# Tuning an antibody interface against YbeY

The target is endoribonuclease YbeY from the Patescibacteria group, possibly a single domain of it, and the binder is an antibody Fv.

Target sequence: MSIRLEINNATKEKIDAKILKTAAKVFGKKMKINKQTVSVAFVDQAKIKKLNQQYRGLNRVTDVLSFADSGQSLGELIICYPQIKRQAKQMRQAIQTELVFIFIHGLLHLVGYDDATDKGRKEMTGLGKKLSNQILITN

Starting design: VH: QVQLVQSGAEVKKPGASVKVSCKASGYTFLRYHMHWVRQAPGQGLEWMGNINLFFGRTNYAEKFKNRVTMTRDTSISTAYMELSRLRSDDTAVYYCARTLNNRYYDYWGQGTLVTVSS VL: DIVMTQSPLSLPVTPGEPASISCRSSQNVDPNNPINSPEWYLQKPGQSPQLLIYKISDRFSGVPDRFSGSGSGTDFTLKISRVEAEDVGVYYCFQRNLNSQTFGQGTKVEIK

The two are predicted to dock like this:
Amino acid sequence: MSIRLEINNATKEKIDAKILKTAAKVFGKKMKINKQTVSVAFVDQAKIKKLNQQYRGLNRVTDVLSFADSGQSLGELIICYPQIKRQAKQMRQAIQTELVFIFIHGLLHLVGYDDATDKGRKEMTGLGKKLSNQILITN
Amino acid sequence: QVQLVQSGAEVKKPGASVKVSCKASGYTFLRYHMHWVRQAPGQGLEWMGNINLFFGRTNYAEKFKNRVTMTRDTSISTAYMELSRLRSDDTAVYYCARTLNNRYYDYWGQGTLVTVSS
Amino acid sequence: DIVMTQSPLSLPVTPGEPASISCRSSQNVDPNNPINSPEWYLQKPGQSPQLLIYKISDRFSGVPDRFSGSGSGTDFTLKISRVEAEDVGVYYCFQRNLNSQTFGQGTKVEIK
Repeated sequence: MSIRLEINNATKEKIDAKILKTAAKVFGKKMKINKQTVSVAFVDQAKIKKLNQQYRGLNRVTDVLSFADSGQSLGELIICYPQIKRQAKQMRQAIQTELVFIFIHGLLHLVGYDDATDKGRKEMTGLGKKLSNQILITN
Repeated sequence: QVQLVQSGAEVKKPGASVKVSCKASGYTFLRYHMHWVRQAPGQGLEWMGNINLFFGRTNYAEKFKNRVTMTRDTSISTAYMELSRLRSDDTAVYYCARTLNNRYYDYWGQGTLVTVSS
Repeated sequence: DIVMTQSPLSLPVTPGEPASISCRSSQNVDPNNPINSPEWYLQKPGQSPQLLIYKISDRFSGVPDRFSGSGSGTDFTLKISRVEAEDVGVYYCFQRNLNSQTFGQGTKVEIK
């Protein structure tokens, strides 16, 4: 029971993403996902703003974009690391704590969770916090 | 205002190909997958495959993988399904249907009747 | 590939009475993975299919509350508490996995 995680850093920043492999393992075990790949790409603010406009019609920076797929690929997550750092600072949290939370939120979207409704949003947030806490304690 | 409008009915001879279009409007095209489902006369629904509209990646049902091609033109928000080497048992109504993040088919096209006869 | 087996295949009903359609999957549904959760579709005469139920039991927007879904493991049920004339058509259960999207054979509901 494992998700294969492929990580590509398309920025000039040094990004410690090792915790994401732990997060993918915990998530895959919880969701009973086996033999599917998730691709993660780290991009800068300019790139994710352009992608957000193309994908969601919003001309602004966002922290993560989730692109679900099918077959052997569960999908792709595009993460803006500068935005993660900014959010962590604003919340007075470690960068790794915020990165894990946003990554898990992205994975929940890839497996079909939806935050367009109040019920769905509450379910996603609760499960996301639970899994994030488990991952941070384990690592 | 979400609409999926398909191309018109077609009559083809065995051995020919058909390409059905599905034009989307009223939503952000790239956020969705497009699926193709067919229904032979008096029969049930049969999934043929899908395409991830952002990346262009496809996943085809084993029955069709050697004869079907699914593409899209993102500039005009249109998906295509091409079925080659047509046989009489390919006579069916062909539907496009969308999903968000591989969730349920919430909108369907009106269907395109393809008749394959000699 | 998943096989979805519906019963009955034909269901004549009297308006105002309940109706029940069963669907059996060849694959256990994991309650923690909504991608694999069964869905129900209705195709009214001359129309495209329409979503009724997703995630086993969640009604889609605009679907009347006389429709309900239930089940676990391999066995799933769609119920109509009080059939109306507009409910005639063919009902399909549906499930997806990694490599396939599978409809049941359909259950034709008609007024007797």

Antibody residues are marked VH or VL and numbered sequentially along each chain; unmarked residues belong to the target. All structures and effects described here are model predictions, and none has been tested experimentally.

In the starting design, VH F54 lies against L51, Y55 and F67, with VH F55 beside F67 and E76. VH H33, VH N50, VH N52 and VH N102 form hydrogen bonds along the A68–S70 stretch. VL P34 and VL I35 cover V111–Y113, while salt bridges join VH R57 to D69, VH R103 to D114 and VL K55 to E123.

Each step applies one or more swaps to the incumbent, the best design so far, and is judged against it.

## 1. VH R103F

VH R103F makes a far poorer predicted binder. The CDR-H3 arginine rests against G112 and D114 and pairs with the latter's negative charge, which phenylalanine cannot do. The variant has no reliable pose, suggesting that this salt bridge helps anchor the starting design. The incumbent stays.

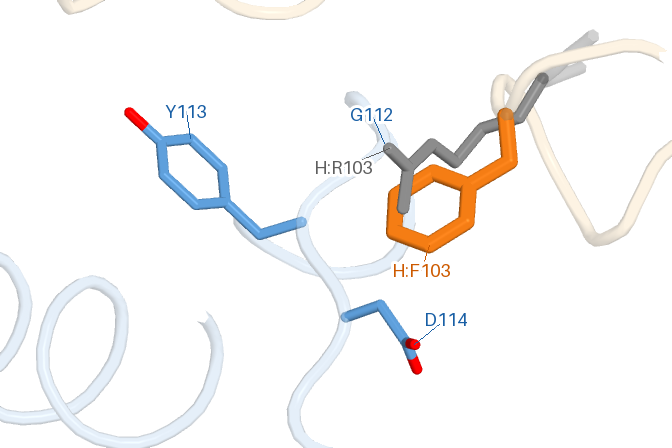
VH R103F near G112, Y113 and D114, with the old side chain gray, the new one orange and target residues blue. These views use one predicted model apiece and draw its polar contacts as dashes; some don't hold up in repeat predictions, and the text doesn't count them.

## 2. VH R57A + VH N102H

With VH R57A + VH N102H, predicted binding is much weaker. Both original residues hold D69: VH R57 in CDR-H2 by a salt bridge, and VH N102 in CDR-H3 by a hydrogen bond to its backbone. Alanine removes the charge and histidine changes the bonding geometry. The model cannot place this variant with confidence, and either swap could be responsible. Both are dropped.

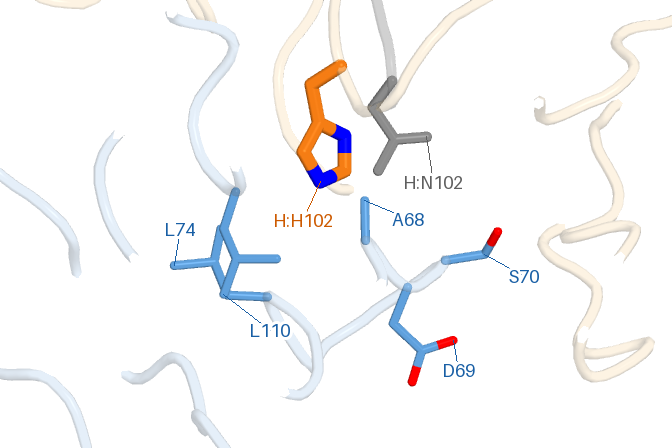
VH N102H with A68, D69, S70, L74 and L110.

## 3. VH R103E + VL N33S

VH R103E + VL N33S sharply weakens the modelled interaction. Glutamate puts a negative charge where arginine paired with D114, so repulsion is plausible. However, VL N33 in CDR-L1, which grazes M31, I33 and V111, changes too, and no dependable pose emerges to explain the loss. The starting design remains the incumbent.

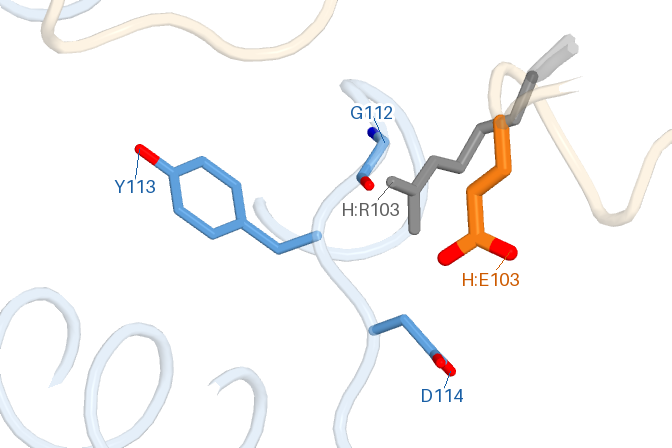
VH R103E beside G112, Y113 and D114.

## 4. VL N32L

The single swap VL N32L yields a better predicted binder. The CDR-L1 asparagine only brushes M31 and Y113, whereas leucine settles against K30 and its backbone hydrogen-bonds to Y113. A nonpolar side chain probably suits the hydrocarbon stem of that lysine.

CDR-H3 also engages more closely: VH N102 gains a hydrogen bond to the L110 backbone, and VH R103 bonds to H109 and the Y113 backbone. This design becomes the incumbent.

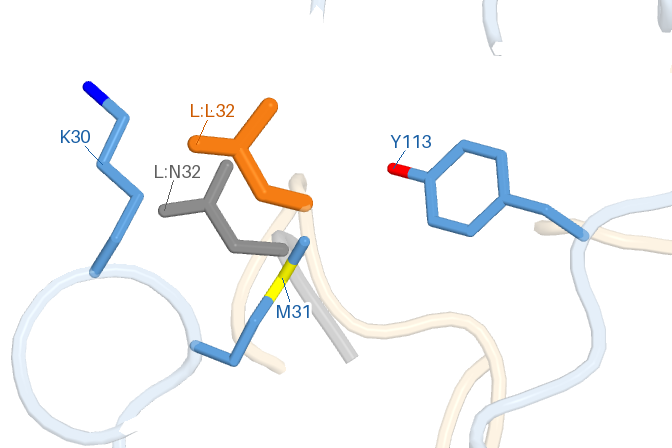
VL N32L among K30, M31 and Y113.

## 5. VH H33N + VH N52Q

The modelled interaction gets stronger with VH H33N + VH N52Q. In CDR-H1, the smaller VH N33 keeps the histidine's hydrogen bond to the A68 backbone but gives up its packing there. In CDR-H2, the longer VH Q52 trades a bond to that backbone for contact with D69.

Around them, VH N59 gains a bond to the S70 backbone and VH N102 to its side chain, while bonds from VH N50 to S70, VH N101 to A68 and VH R103 to H109 disappear. The rearranged polar network may fit better, though neither swap can be credited alone. Both are carried forward.

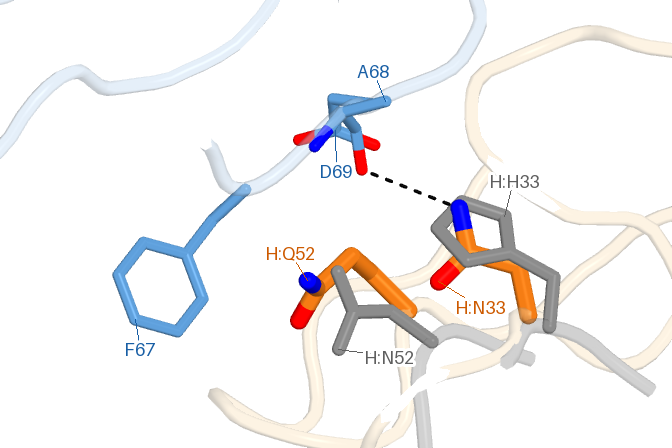
VH H33N + VH N52Q facing F67, A68 and D69.

## 6. VH R31K + VH R103L

For VH R31K + VH R103L, predicted binding is weaker. In CDR-H1, lysine still meets Y55 but loses the arginine's hydrogen bond to it and its contact with R56. VH L103 stays against G112 and D114 without the salt bridge. Both sites shed a polar interaction, which may together explain the decline. Neither swap is kept.

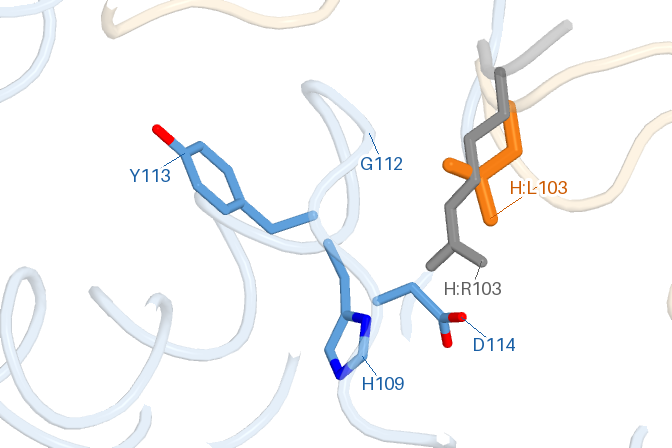
VH R103L with H109, G112, Y113 and D114.

## 7. VH R103F

On the current incumbent, VH R103F leaves predicted binding about the same. Phenylalanine only skims G112 and the D114 salt bridge is gone. VH Q52 loses contact with D69 and VH N102 loses its bonds to S70 and L110, while VH N50 regains S70.

These contacts do not explain the tolerance, but the contrast with step 1 is instructive: a swap's effect depends on its background. The swaps adopted since then may hold the pose well enough without this charge pair. The incumbent keeps its arginine.

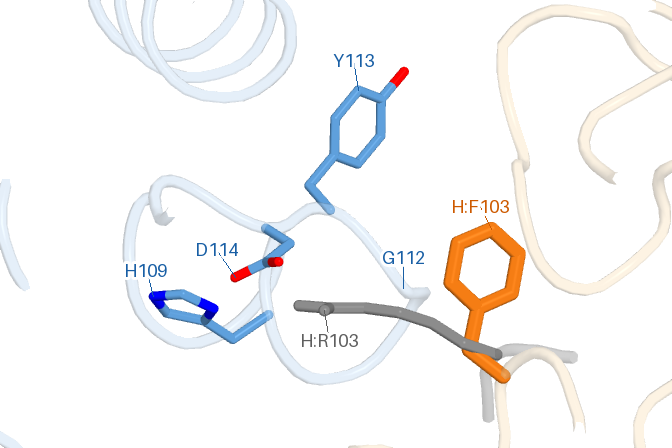
VH R103F next to H109, G112, Y113 and D114.

## 8. VH R31K + VL L98W

VH R31K + VL L98W makes little difference to the modelled interaction. The lysine retains only a glancing contact with Y55. In CDR-L3, tryptophan keeps the leucine's contact with Q36 and reaches Q72, but the backbone hydrogen bond to G71 is lost. The larger ring may offset these losses, or none of the contacts may matter much. The incumbent stands.

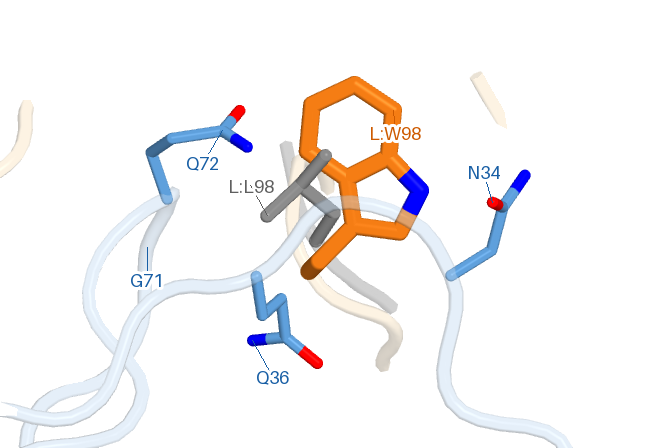
VL L98W near N34, Q36, G71 and Q72.

## 9. VH R31S

VH R31S gives a comparable predicted binder. Arginine lies along Y55 and R56 and hydrogen-bonds to Y55; the much shorter serine bonds to the Y55 backbone instead. VH T28 takes up contact with R56, while VL I35 loses its backbone bond to V111. A long, positive side chain seems dispensable here, but serine offers no advantage and is not adopted.

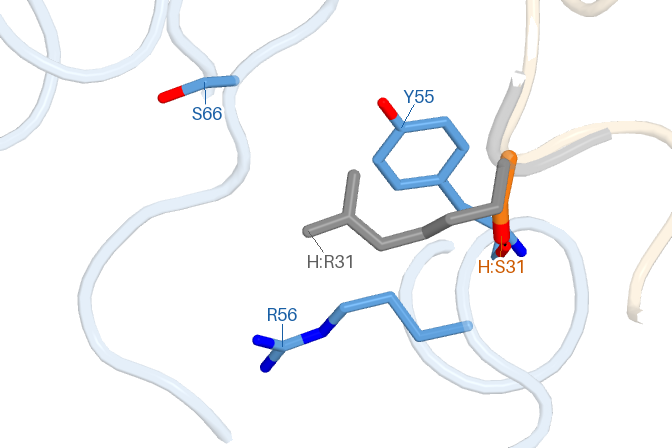
VH R31S with Y55, R56 and S66.

## 10. VH Q52N + VH F55P

The pair VH Q52N + VH F55P produces a poorer predicted binder. The restored asparagine touches D69 and adds a hydrogen bond to it. Proline, however, makes no lasting contact where phenylalanine covered F67 and E76. Neighboring VH F54 comes away from L51 and Q54, although VH T28 and VH L30 now meet Y55.

Lost aromatic packing and a constrained CDR-H2 backbone are plausible causes, but the pair also undoes part of step 5. Both swaps are discarded.

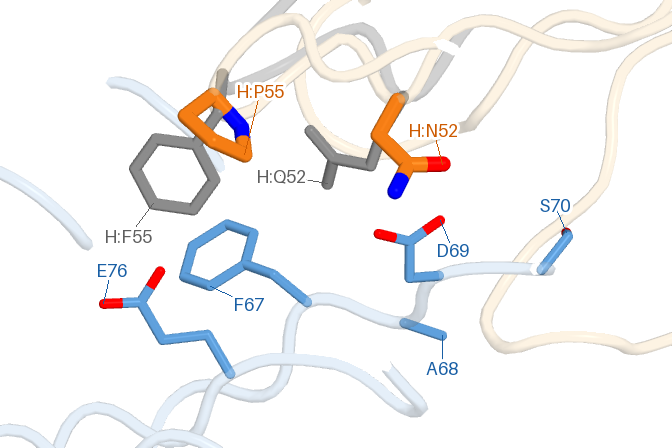
VH Q52N + VH F55P beside F67, A68, D69, S70 and E76.

## 11. VL P34L + VL N97P

Predicted binding is stronger after VL P34L + VL N97P. In CDR-L1, proline sits against V111, G112 and Y113. Leucine keeps the latter two contacts and forms a backbone-to-backbone hydrogen bond with V111, possibly because it has the amide hydrogen that proline lacks. VL L32 also gains contact with M31, while backbone bonds to S70 from VH N59 and to G71 from VL L98 are lost.

VL position 97 makes no persistent target contact before or after, though proline could stiffen CDR-L3. The contributions cannot be separated, and both swaps enter the new incumbent.

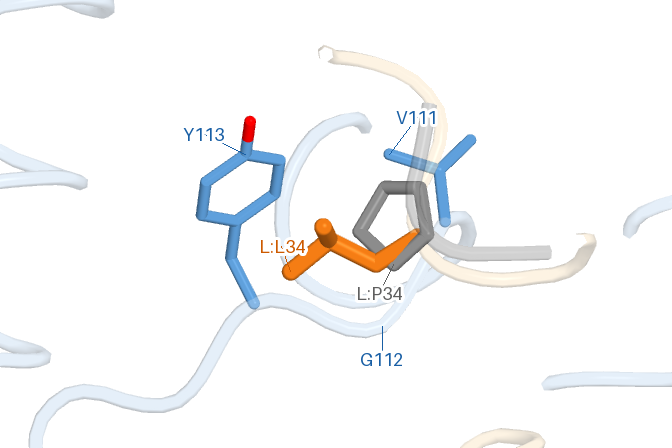
VL P34L against V111, G112 and Y113.

## 12. VH F54M + VL N33D

VH F54M + VL N33D makes the modelled interaction much weaker. Phenylalanine spans L51, Q54, Y55 and F67, but the slimmer methionine holds only F67. VL N33 rests on M31 and hydrogen-bonds to its backbone; aspartate, whose side chain cannot donate that bond, hardly reaches it.

VL L32 also loses M31, and VL L34 loses its bond to V111. Loosening the grip of both chains at once may explain the large drop. The incumbent is retained.

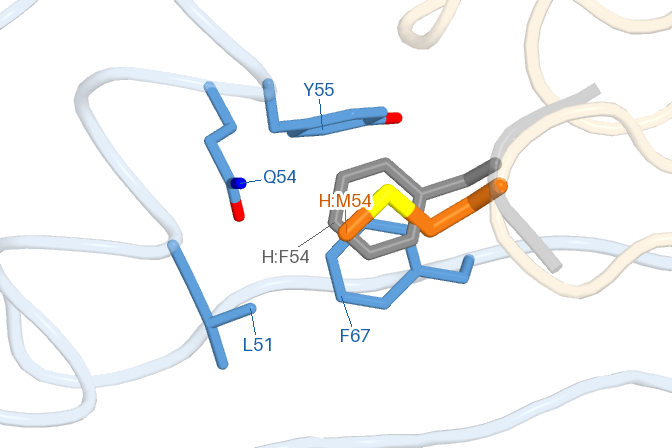
VH F54M with L51, Q54, Y55 and F67.

## 13. VH R31D + VH F54M

Combining VH R31D + VH F54M gives weaker predicted binding. Aspartate leaves Y55 but forms a salt bridge with R56, and VH T28 and VH L30 move against Y55. Methionine touches Y55 and F67 but again misses L51 and Q54.

Both designs containing VH F54M fare worse, which hints that this largely hydrophobic patch prefers a broad ring, although the swap is never isolated. Despite the new charge pair, the incumbent stays.

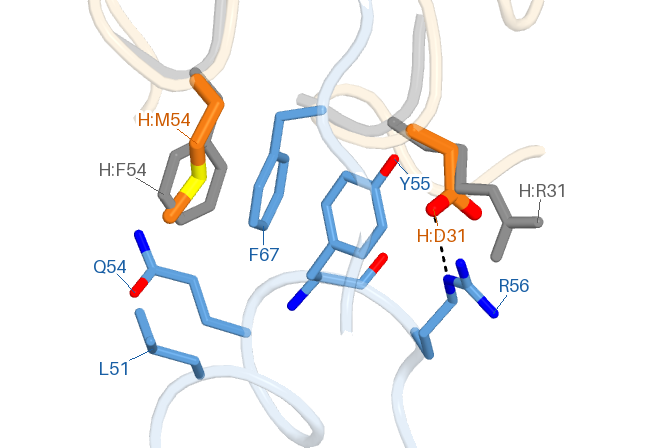
VH R31D + VH F54M near L51, Q54, Y55, R56 and F67.

## 14. VL N99G

With VL N99G, the modelled interaction is essentially unchanged. The CDR-L3 asparagine only grazes S70, G71 and Q72, and glycine keeps a faint contact with S70. This peripheral side chain appears to contribute little, and the swap is not kept.

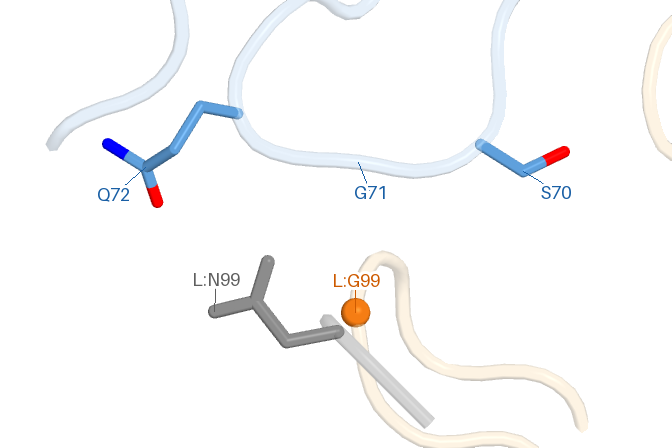
VL N99G beside S70, G71 and Q72.

## 15. VH R31W + VL L32Y

VH R31W + VL L32Y is a poorer predicted binder than the incumbent. Tryptophan extends the arginine's contacts with Y55 and R56 to L65 and F67. Tyrosine preserves the leucine's contacts with K30 and M31 and its backbone bond to Y113. VH T28 and VH L30 gain Y55, but VH F54 loses L51.

The bulky rings may disturb the fit, though the contacts give no clear explanation. Touching more of the target does not guarantee improvement, and both swaps are dropped.

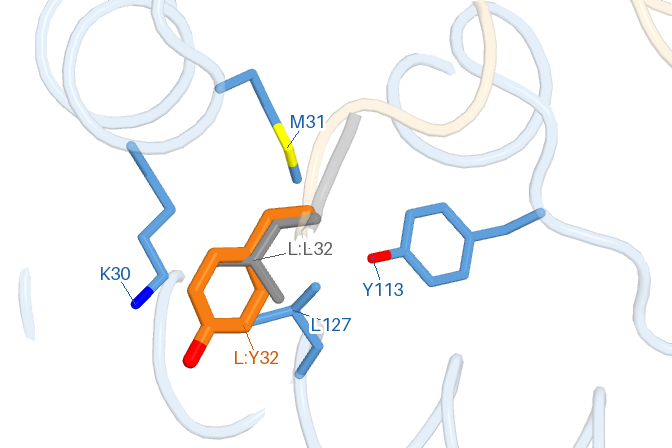
VL L32Y with K30, M31, Y113 and L127.

## 16. VH N101S + VL L34V

The modelled interaction gets weaker with VH N101S + VL L34V. In CDR-H3, serine exchanges the asparagine's contact with A68 for a hydrogen bond to the H109 backbone. Valine still meets G112 and Y113, but the backbone bond to V111 disappears, as does the contact of VL L32 with M31.

Valine has an amide hydrogen too, so that alone cannot secure the bond. Its branching close to the backbone may alter the loop, though the serine could also be responsible. The incumbent holds.

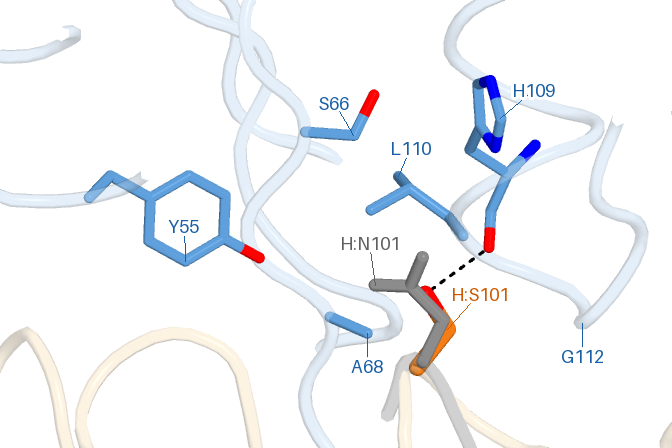
VH N101S among Y55, S66, A68, H109, L110 and G112.

## 17. VH R31S

Tried on this later incumbent, VH R31S again leaves predicted binding about level. Serine replaces the arginine's packing against Y55 and R56 with hydrogen bonds from its side chain and backbone to the Y55 backbone. VH N101 also gains a bond to the A68 backbone. The exchange appears roughly even, and arginine stays.

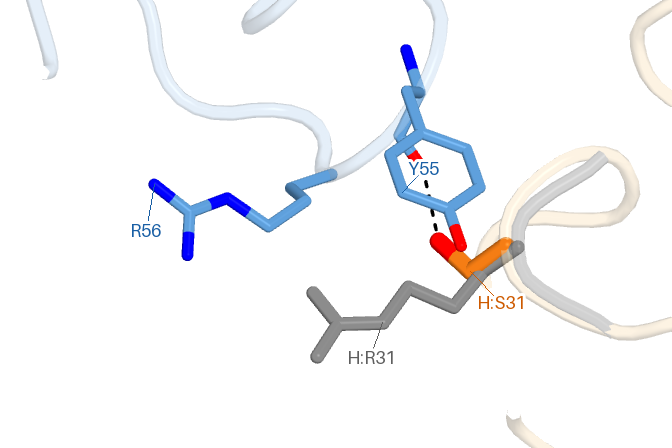
VH R31S next to Y55 and R56.

## The resulting design

The best design comes from step 11 and carries VH H33N + VH N52Q + VL N32L + VL P34L + VL N97P. It is a far better predicted binder than the start, with a confidently modelled interface.

Final design: VH: QVQLVQSGAEVKKPGASVKVSCKASGYTFLRYNMHWVRQAPGQGLEWMGNIQLFFGRTNYAEKFKNRVTMTRDTSISTAYMELSRLRSDDTAVYYCARTLNNRYYDYWGQGTLVTVSS VL: DIVMTQSPLSLPVTPGEPASISCRSSQNVDPLNLINSPEWYLQKPGQSPQLLIYKISDRFSGVPDRFSGSGSGTDFTLKISRVEAEDVGVYYCFQRPLNSQTFGQGTKVEIK

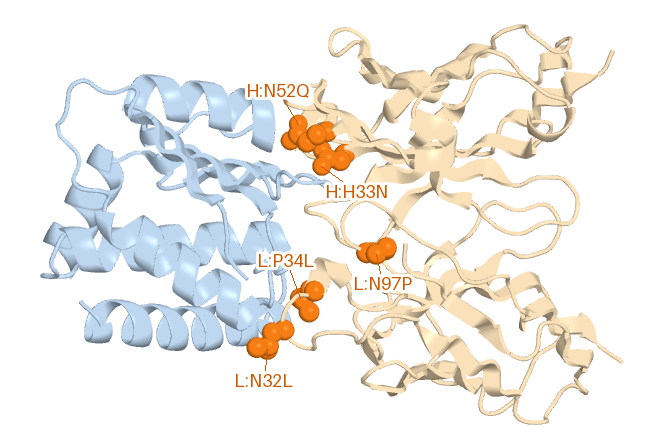
The whole final complex, with the target pale blue, the binder pale orange and side chains that differ from the start as orange spheres.

## What YbeY wants from a binder

On the light chain, the predictions favor leucine at VL 32, against K30 and M31, the only gain traced to a single swap. They also favor VL L34 over G112 and Y113, adopted together with VL P97, with backbone bonds from VL L34 and VL I35 to V111. Between the leucines, VL N33 supplies a hydrogen bond donor for the M31 backbone.

On the heavy chain, the favored design places aromatic rings at VH 54 and VH 55, over the Y55 and F67 patch, and neutral amides at VH 33, VH 52 and VH 102, along A68–S70. Complementary charges complete the modelled interface: VH R57 with D69 and E76, VH R103 with D114, VL K55 with E123, VL D30 with K32 and VL D58 with K119. VH R103 matters greatly at first but tolerates phenylalanine later, while VH 31 accepts serine and VL 99 glycine.

The predictions disfavor designs that remove the CDR-H2 rings, give up the hold on D69, put acids at VH 103 or VL 33, or pull CDR-L1 away from M31 and V111. Those warnings come from paired swaps, so each is provisional. Extra bulk or an added salt bridge does not by itself ensure stronger predicted binding.